Reshaping a nanobody against a clostridial HI0074 family protein

The surface covered by the nanobody consisted of two helical stretches and nearby loops, where positively charged side chains lay among hydrophobic ones. It belonged to a Clostridium nucleotidyltransferase substrate binding protein of the HI0074 family, possibly represented here by a single domain.

Target sequence: MNSLNNERLKYISISMQDVIKDLDEIISIYDSQPIVIQKHLEQSFRTSFLQYKELLGNYMSQCLKILAISVNKITYADAIELCIKEEFLPKNEIVLYKTLSKFRNDTAHVYKKPPFKVLIEFYKEHRDFLINIIKTINSVIKKG

Starting nanobody sequence: EVQLVESGGGLVQAGGSLRLSCVASGITLDDDFMAWYRQPPGNERDWVATILPEATIYADSVKGRFTVSRDNAKNTLYLQMNSLEPEDTATYYCWDDNNGIWGQGTLVTVSS

Structure prediction before any mutation:
């Protein structure tokens, strides 16, 4: 990898770490807040979680570029499989990566997005997976 | 035509059980986020549970009593309701979050 790719990957990794810190902070204070504040924290949590998802997409685009693969010529599932094989992503079930990609922050209708409890329970259950992605990115940076 | 059709509602005594079904046509449910909602008489629609491909998350009021499952081969979402209480009386709706589609609802009445 050239030095420009390393700087971009470092930015992605640091930004992902900042997101995890923000999500953890929200969780730590959420239950002790009045309902009005809880609603604001819910929106902040959704926004930060979406940023993690976007950063992962940016990282995967960098990985496919390194492999000289056009994003238009590969399915998401095949891209994940290849990135795991090339050690750009940690080994895990494809369904978990696909689930992460399906979370949305679209509020056009009251019932169009999952309730906050769904998002927070997913994060709590899979926090280690999200951190392992960051660790893998850091490993890629060291090799390069 | 894309539809979600619920069935299995009815009258049951407190402590009883019912199993609701939601059959999809015109779409596949496979990896979709699916949910059950309910609307008690005279009230707003309340969230009951959401099923993700790898997990199910429940509202506190039904956790331990209700179980969501899906059968992708039959393109069907299920809600098993046990230990029913009068407060569970509602019209139950199936929701496909990824396609933005509601079912028509099925009425559950729990008598004391």
């Amino acid at each position: 990898m050239n030095s420009l790719n390393n700087e971009r990957l470092k930015y992605i990794s640091i930004s992902m770490q900042d997101v995890i810190k923000d999500l953890d902070e929200i969780i730590s204070i959420y239950d002790s807040q009045p309902i009005v504040i809880q609603k604001h924290l819910e929106q902040s949590f959704r926004t930060s979680f979406l940023q993690y998802k976007e950063l992962l997409g940016n990282y995967m685009s960098q990985c496919l570029k390194i492999l000289a693969i056009s994003v238009n010529k590969i399915t998401y599932a095949d891209a994940i499989e290849l990135c795991i094989k090339e050690e750009f992503l940690p080994k895990n079930e494809i369904v978990l990566y696909k689930t992460l990609s399906k979370f949305r922050n679209d509020t056009a209708h009251v019932y169009k997005k999952p309730p906050f409890k769904v998002l927070i329970e997913f994060y709590k259950e899979h926090r280690d997976f999200l951190i392992n992605i960051i660790k893998t990115i850091n490993s890629v940076i060291k090799k390069g | 035509e894309v539809q979600l059709v619920e069935s299995g509602g009815g009258l049951v005594q407190a402590g009883g059980s019912l199993r609701l079904s939601c059959v999809a046509s015109g779409i596949t449910l496979d990896d979709d986020f699916m949910a059950w909602y309910r609307q008690p008489p005279g009230n707003e629609r309340d969230w009951v549970a959401t099923i993700l491909p790898e997990a199910t998350i429940y509202a506190d009021s039904v956790k331990g009593r209700f179980t969501v499952s899906r059968d992708n081969a039959k393109n069907t979402l299920y809600l098993q309701m046990n230990s029913l209480e009068p407060e569970d009386t509602a019209t139950y709706y199936c929701w496909d979050d990824n396609n933005g589609i509601w079912g028509q609802g099925t009425l559950v009445t729990v008598s004391s």

Every structure and every effect on binding described here came from computation, not experiment. Each design was made from, and compared with, the best one so far, called the template. Changes were always in the nanobody, and numbering runs sequentially along each chain instead of following an antibody scheme.

The first design combined Asp31Leu and Asp32Glu in CDR1 with Glu54Arg in CDR2. The aspartates had formed salt bridges with target Lys98 and Lys102, respectively, and Glu54 had hydrogen bonded to target Thr99. It scored below the template and could not be placed reliably. Removing two negative charges and adding a positive one probably suited this lysine-rich surface poorly.

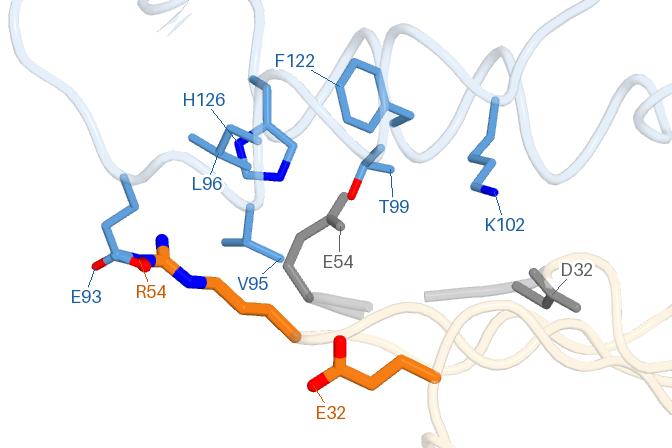
Glu54Arg and Asp32Glu near target Thr99, Lys102 and His126, with old side chains gray, new ones orange and target residues blue. Each close-up shows one of several predicted models, with close polar atoms joined by dashes; a bond that most other predictions lack is treated as absent in the text.

Next came Pro53Gln in CDR2, with Asp97Tyr and Asn98Trp in CDR3. Pro53 had rested on target Val95 and Thr99, Asp97 had touched target Pro114, and Asn98 had grazed target Lys102. The set was predicted to be strongly deleterious. Its binding geometry was uncertain, leaving no contacts to show which change was responsible.

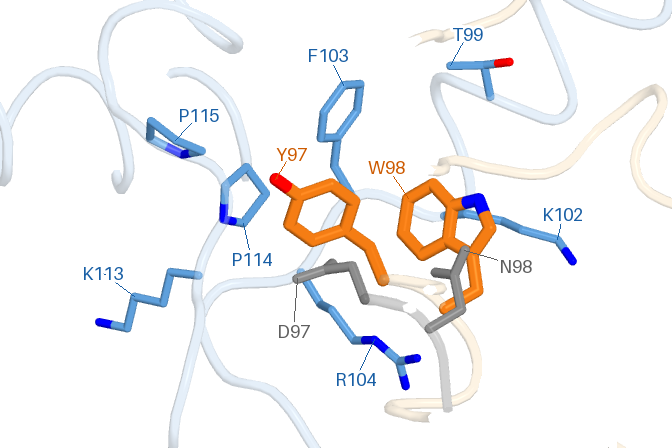
Asp97Tyr and Asn98Trp beside target Lys102, Arg104 and Pro114.

Leu52Ile and Ile57Tyr altered CDR2, where Leu52 had packed against target Val118 and Ile57 against target Lys117, Val118 and Glu121. This design outperformed the template in silico and replaced it. Ile52 now met target Phe122, while Tyr57 lay on Val118 and Glu121. The branched side chain and the ring may together have fitted this helix more snugly.

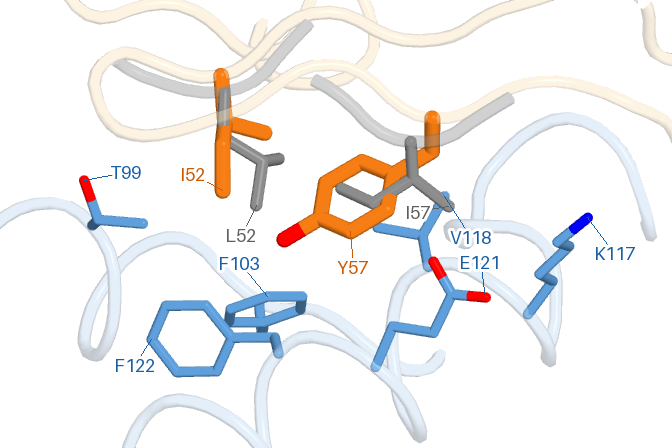
Ile57Tyr and Leu52Ile near target Val118, Glu121 and Phe122.

The following design paired Asp32Asn with the CDR3 changes Trp95Glu and Gly100Asp. Asp32 had been salt bridged to target Lys102, Trp95 had leaned on target Lys112, and Gly100 had no lasting contact. The combination was predicted to be beneficial, and all three changes entered the template. Asn32 hydrogen bonded to Lys102, Glu95 formed a salt bridge with target Lys113, and Asp100 paired with both target Arg104 and Lys113. Bringing acids to these basic loop residues was the likely advantage.

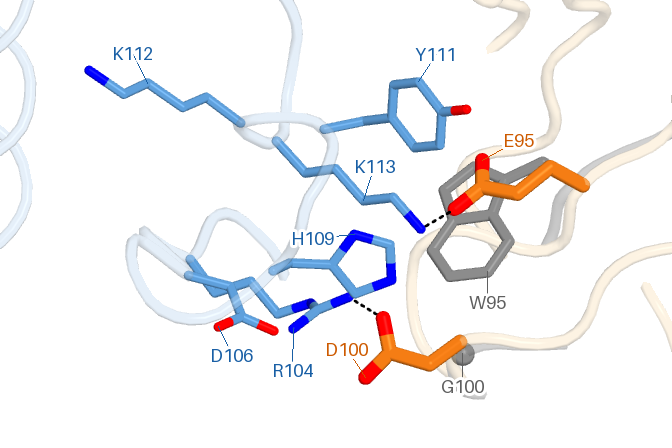
Trp95Glu and Gly100Asp beside target Arg104, Lys112 and Lys113.

Asp31Pro, Asn32Phe and Asp97Phe were then tried together. Asp31 and Asn32 had engaged target Lys98 and Lys102, while Asp97 had by now acquired a salt bridge and a backbone hydrogen bond with target Arg104 and touched Lys113. The design scored far below the template, with no dependable model of the complex. Three nonpolar replacements presumably left the target's charges short of partners.

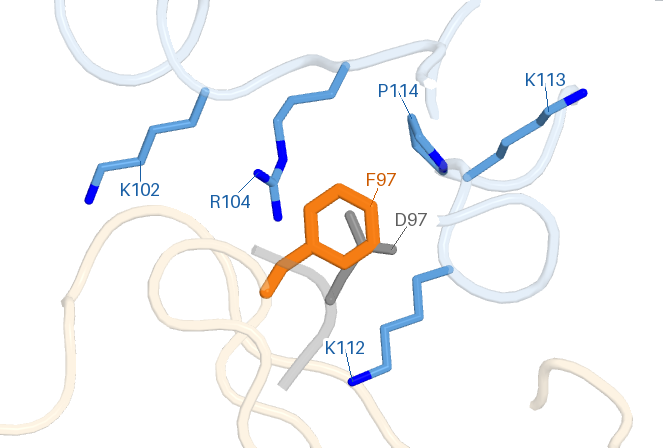
Asp97Phe near target Arg104, Lys113 and Pro114.

Phe33Ile, Tyr57His and Asp97Tyr touched all three CDRs. Phe33 had covered target Thr99, Lys102 and Phe103, Tyr57 had lain on target Val118 and Glu121, and Asp97 had held target Arg104. Predicted to be advantageous, this design became the template. Ile33 retained Lys102 and Phe103, and His57 added a hydrogen bond to Glu121. Tyr97 gave up the salt bridge but spread across target Phe103, Arg104, Lys113 and Pro114, with backbone hydrogen bonding to Arg104. Nearby, the nanobody's Ile52 moved from Phe122 to Thr99, and Glu54 reached Phe122 while losing its hydrogen bond to Thr99. The broader packing of Tyr97 plausibly helped, although the same change had appeared in an earlier losing design, so its context evidently mattered.

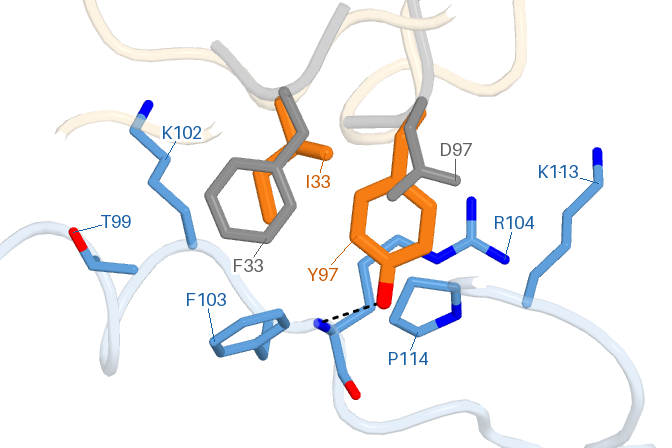
Asp97Tyr and Phe33Ile against target Lys102, Phe103, Arg104 and Pro114.

Tyr97Lys and Asn98Thr replaced that tyrosine and its neighbor, which now hydrogen bonded to the backbone of target Lys102. The pair was predicted to be severely damaging, and no trustworthy pose emerged. A lysine would lack the ring's broad face and might be repelled by target Arg104 and Lys113.

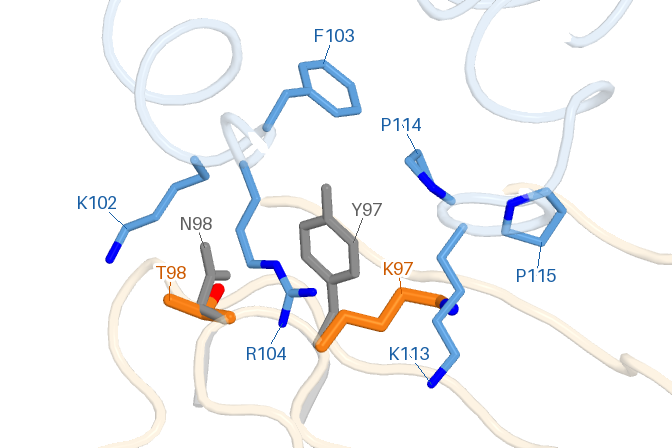
Tyr97Lys and Asn98Thr, laid onto the template's pose, near target Lys102, Arg104 and Lys113.

Another design joined His57Leu to Tyr97Asp, exchanging the histidine bonded to target Glu121 and the tyrosine lying across the target's loops. It underperformed in silico by a wide margin. Leu57 kept the packing but lost the hydrogen bond. Asp97 kept a backbone hydrogen bond to Arg104 and contact with Lys113, but no longer covered Phe103 or Pro114, and the nanobody's Glu54 lost its packing on target His126. Negative charge alone apparently could not make up for these losses.

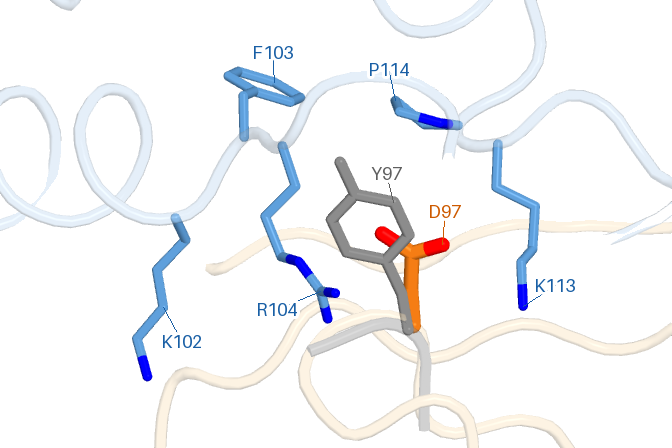
Tyr97Asp near target Phe103, Arg104, Lys113 and Pro114.

Glu54Ser, His57Phe and Asn98Gln followed. In the template, Glu54 lay among target Val95, Leu96, Thr99 and Phe122 and hydrogen bonded to His126, while His57 bonded to target Glu121 and Asn98 to the Lys102 backbone. This design scored far below the template. Ser54 only brushed Leu96 and Phe122, Phe57 packed without a hydrogen bond, and Gln98 preserved the old contacts. The nanobody's Ile52 regained Phe122, but Tyr97 lost Phe103. Serine was probably too short for its site, and phenylalanine lacked histidine's polar atoms.

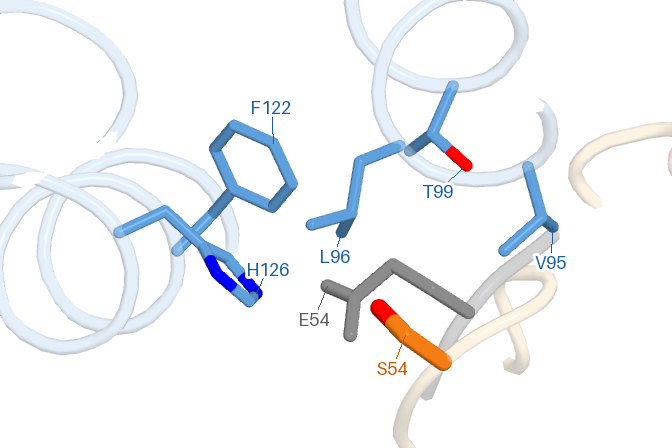
Glu54Ser near target Leu96, Phe122 and His126.

Asp31Leu returned alongside Ala59Ser and Glu95Asp. The two original acids had formed salt bridges with target Lys98 and Lys113, respectively, and CDR2's Ala59 had scarcely reached target Lys117. The changes were predicted to be highly deleterious. Leu31 merely packed against Lys98, whereas Ser59 remained marginal and Asp95 kept its salt bridge. The lost charge pair at position 31 was the clearest suspect, though it was not tested alone.

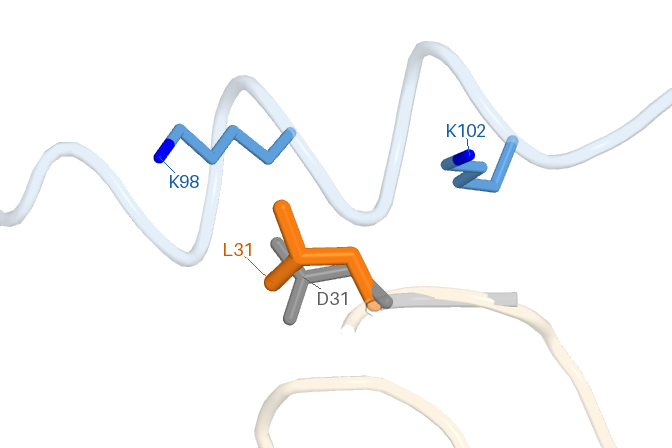
Asp31Leu beside target Lys98 and Lys102.

Asp31Gly and Ile52Phe replaced the partner of target Lys98 and a side chain resting on target Thr99. The design underperformed markedly in silico, and its placement was unresolved. Glycine could not supply a salt bridge, and phenylalanine may have been too bulky between the helices.

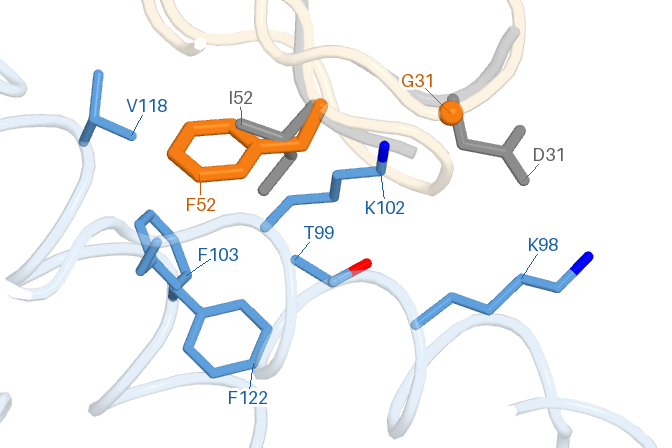
Ile52Phe and Asp31Gly, laid onto the template's pose, near target Lys98, Thr99 and Phe122.

Asp31Tyr, Glu54Trp and Ala59Glu altered the residue paired with target Lys98, the one bonded to target His126 and the one just touching target Lys117. Together they were predicted to be very damaging, with no convincing pose. Two large rings in place of well-connected acids may have disrupted both fit and charge pairing.

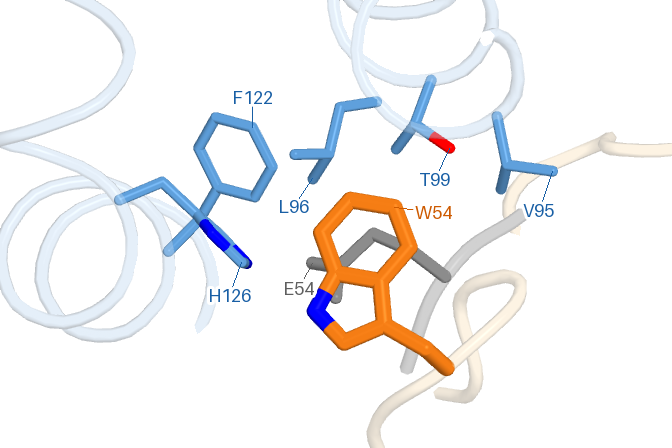
Glu54Trp near target Val95, Leu96, Phe122 and His126.

Ile33Arg, Glu54Met and Glu95Val were also combined. Ile33 had packed on target Lys102 and Phe103, Glu54 had reached target His126, and Glu95 had paired with target Lys113. The result scored far below the template and gave no reliable complex. Losing two acids while placing arginine beside a lysine probably worsened the charge match.

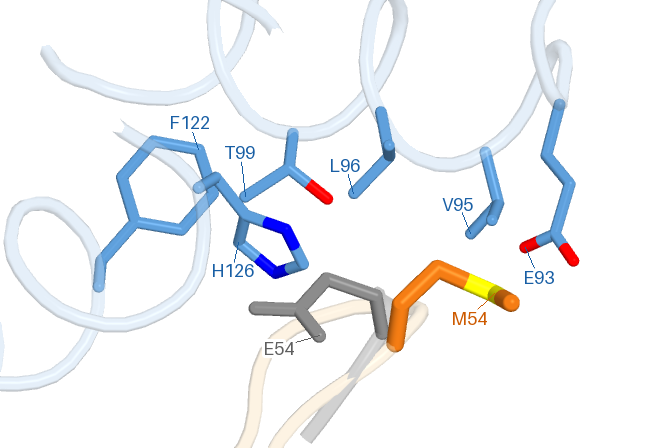
Glu54Met, laid onto the template's pose, near target Leu96, Phe122 and His126.

Asn98Ser and Asp100Tyr changed CDR3, where Asn98 had bonded to the backbone of target Lys102 and Asp100 now only skimmed target Arg104. This pair was predicted to be strongly deleterious. Tyr100 packed on Arg104 and hydrogen bonded to it, but Ser98 barely reached Lys102. CDR2 contacts shifted too, with Glu54 leaving target Val95 and Phe122 while bonding to Thr99. The lost backbone bond and negative charge may have outweighed the gains.

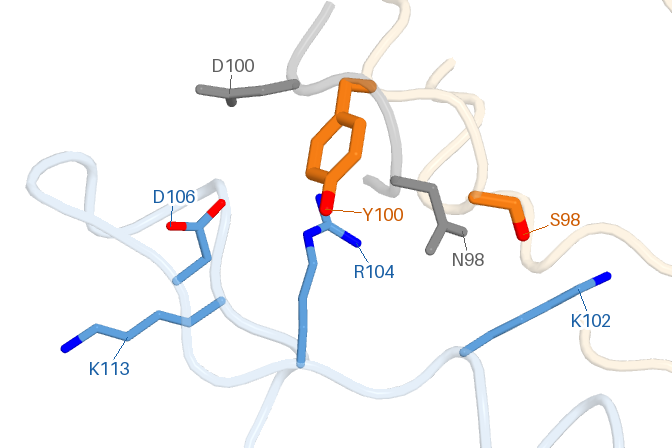
Asp100Tyr and Asn98Ser near target Lys102 and Arg104.

Pro53Thr was paired with Asp100Tyr, replacing a proline on target Thr99 and the aspartate at the edge of target Arg104. The design underperformed heavily in silico. Thr53 hydrogen bonded to Thr99 and touched target Val95, Tyr100 again engaged Arg104, and Ile52 gained target Phe103 and Val118. However, the nanobody's Glu54 lost its packing on Val95, Leu96 and Thr99. Proline may have held CDR2 in a useful shape, or the charge of Asp100 may have mattered even at a distance.

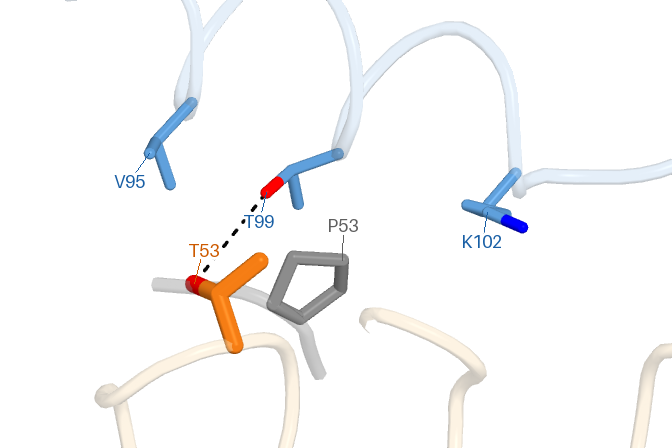
Pro53Thr beside target Val95 and Thr99.

The best design overall was the template carrying Asp32Asn, Phe33Ile, Leu52Ile, Ile57His, Trp95Glu, Asp97Tyr and Gly100Asp. It scored far above the starting nanobody, and its interface was modelled with confidence.

Final nanobody sequence: EVQLVESGGGLVQAGGSLRLSCVASGITLDDNIMAWYRQPPGNERDWVATIIPEATHYADSVKGRFTVSRDNAKNTLYLQMNSLEPEDTATYYCEDYNNDIWGQGTLVTVSS

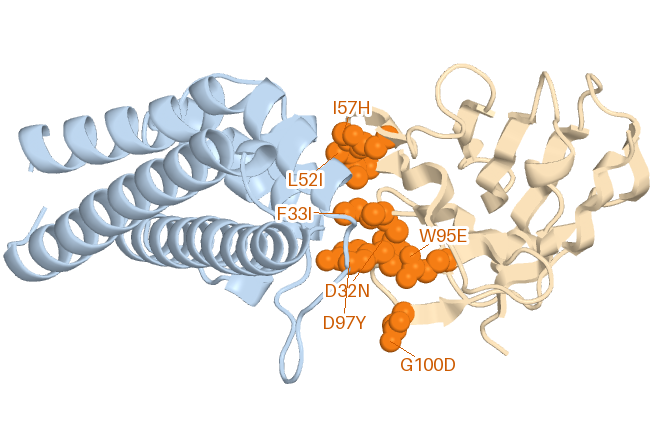
The whole final complex, with the target pale blue, the nanobody pale orange and side chains differing from the start as orange spheres.

The predictions favored acids facing the target's lysines: Asp31 for Lys98, Glu95 for Lys113 and the unchanged framework Asp60 for Lys117. Target Lys102 was served by the neutral amides of Asn32 and Asn98. The preferred packing came from Tyr97 across target Phe103, Arg104, Lys113 and Pro114, from compact Ile33, Ile52 and Pro53 around target Thr99 and Phe103, and from the unchanged Trp47 and Thr50 on target Val118. Side chains that could both pack and hydrogen bond were favored opposite target His126 and Glu121, in the form of Glu54 and His57.

Because changes always came in groups, these preferences remained inferences. The predictions argued against adding positive charge, removing the acids at positions 31, 54 and 100, or replacing Pro53, Tyr97 or Asn98, and they did not reward new contacts gained at the expense of established ones.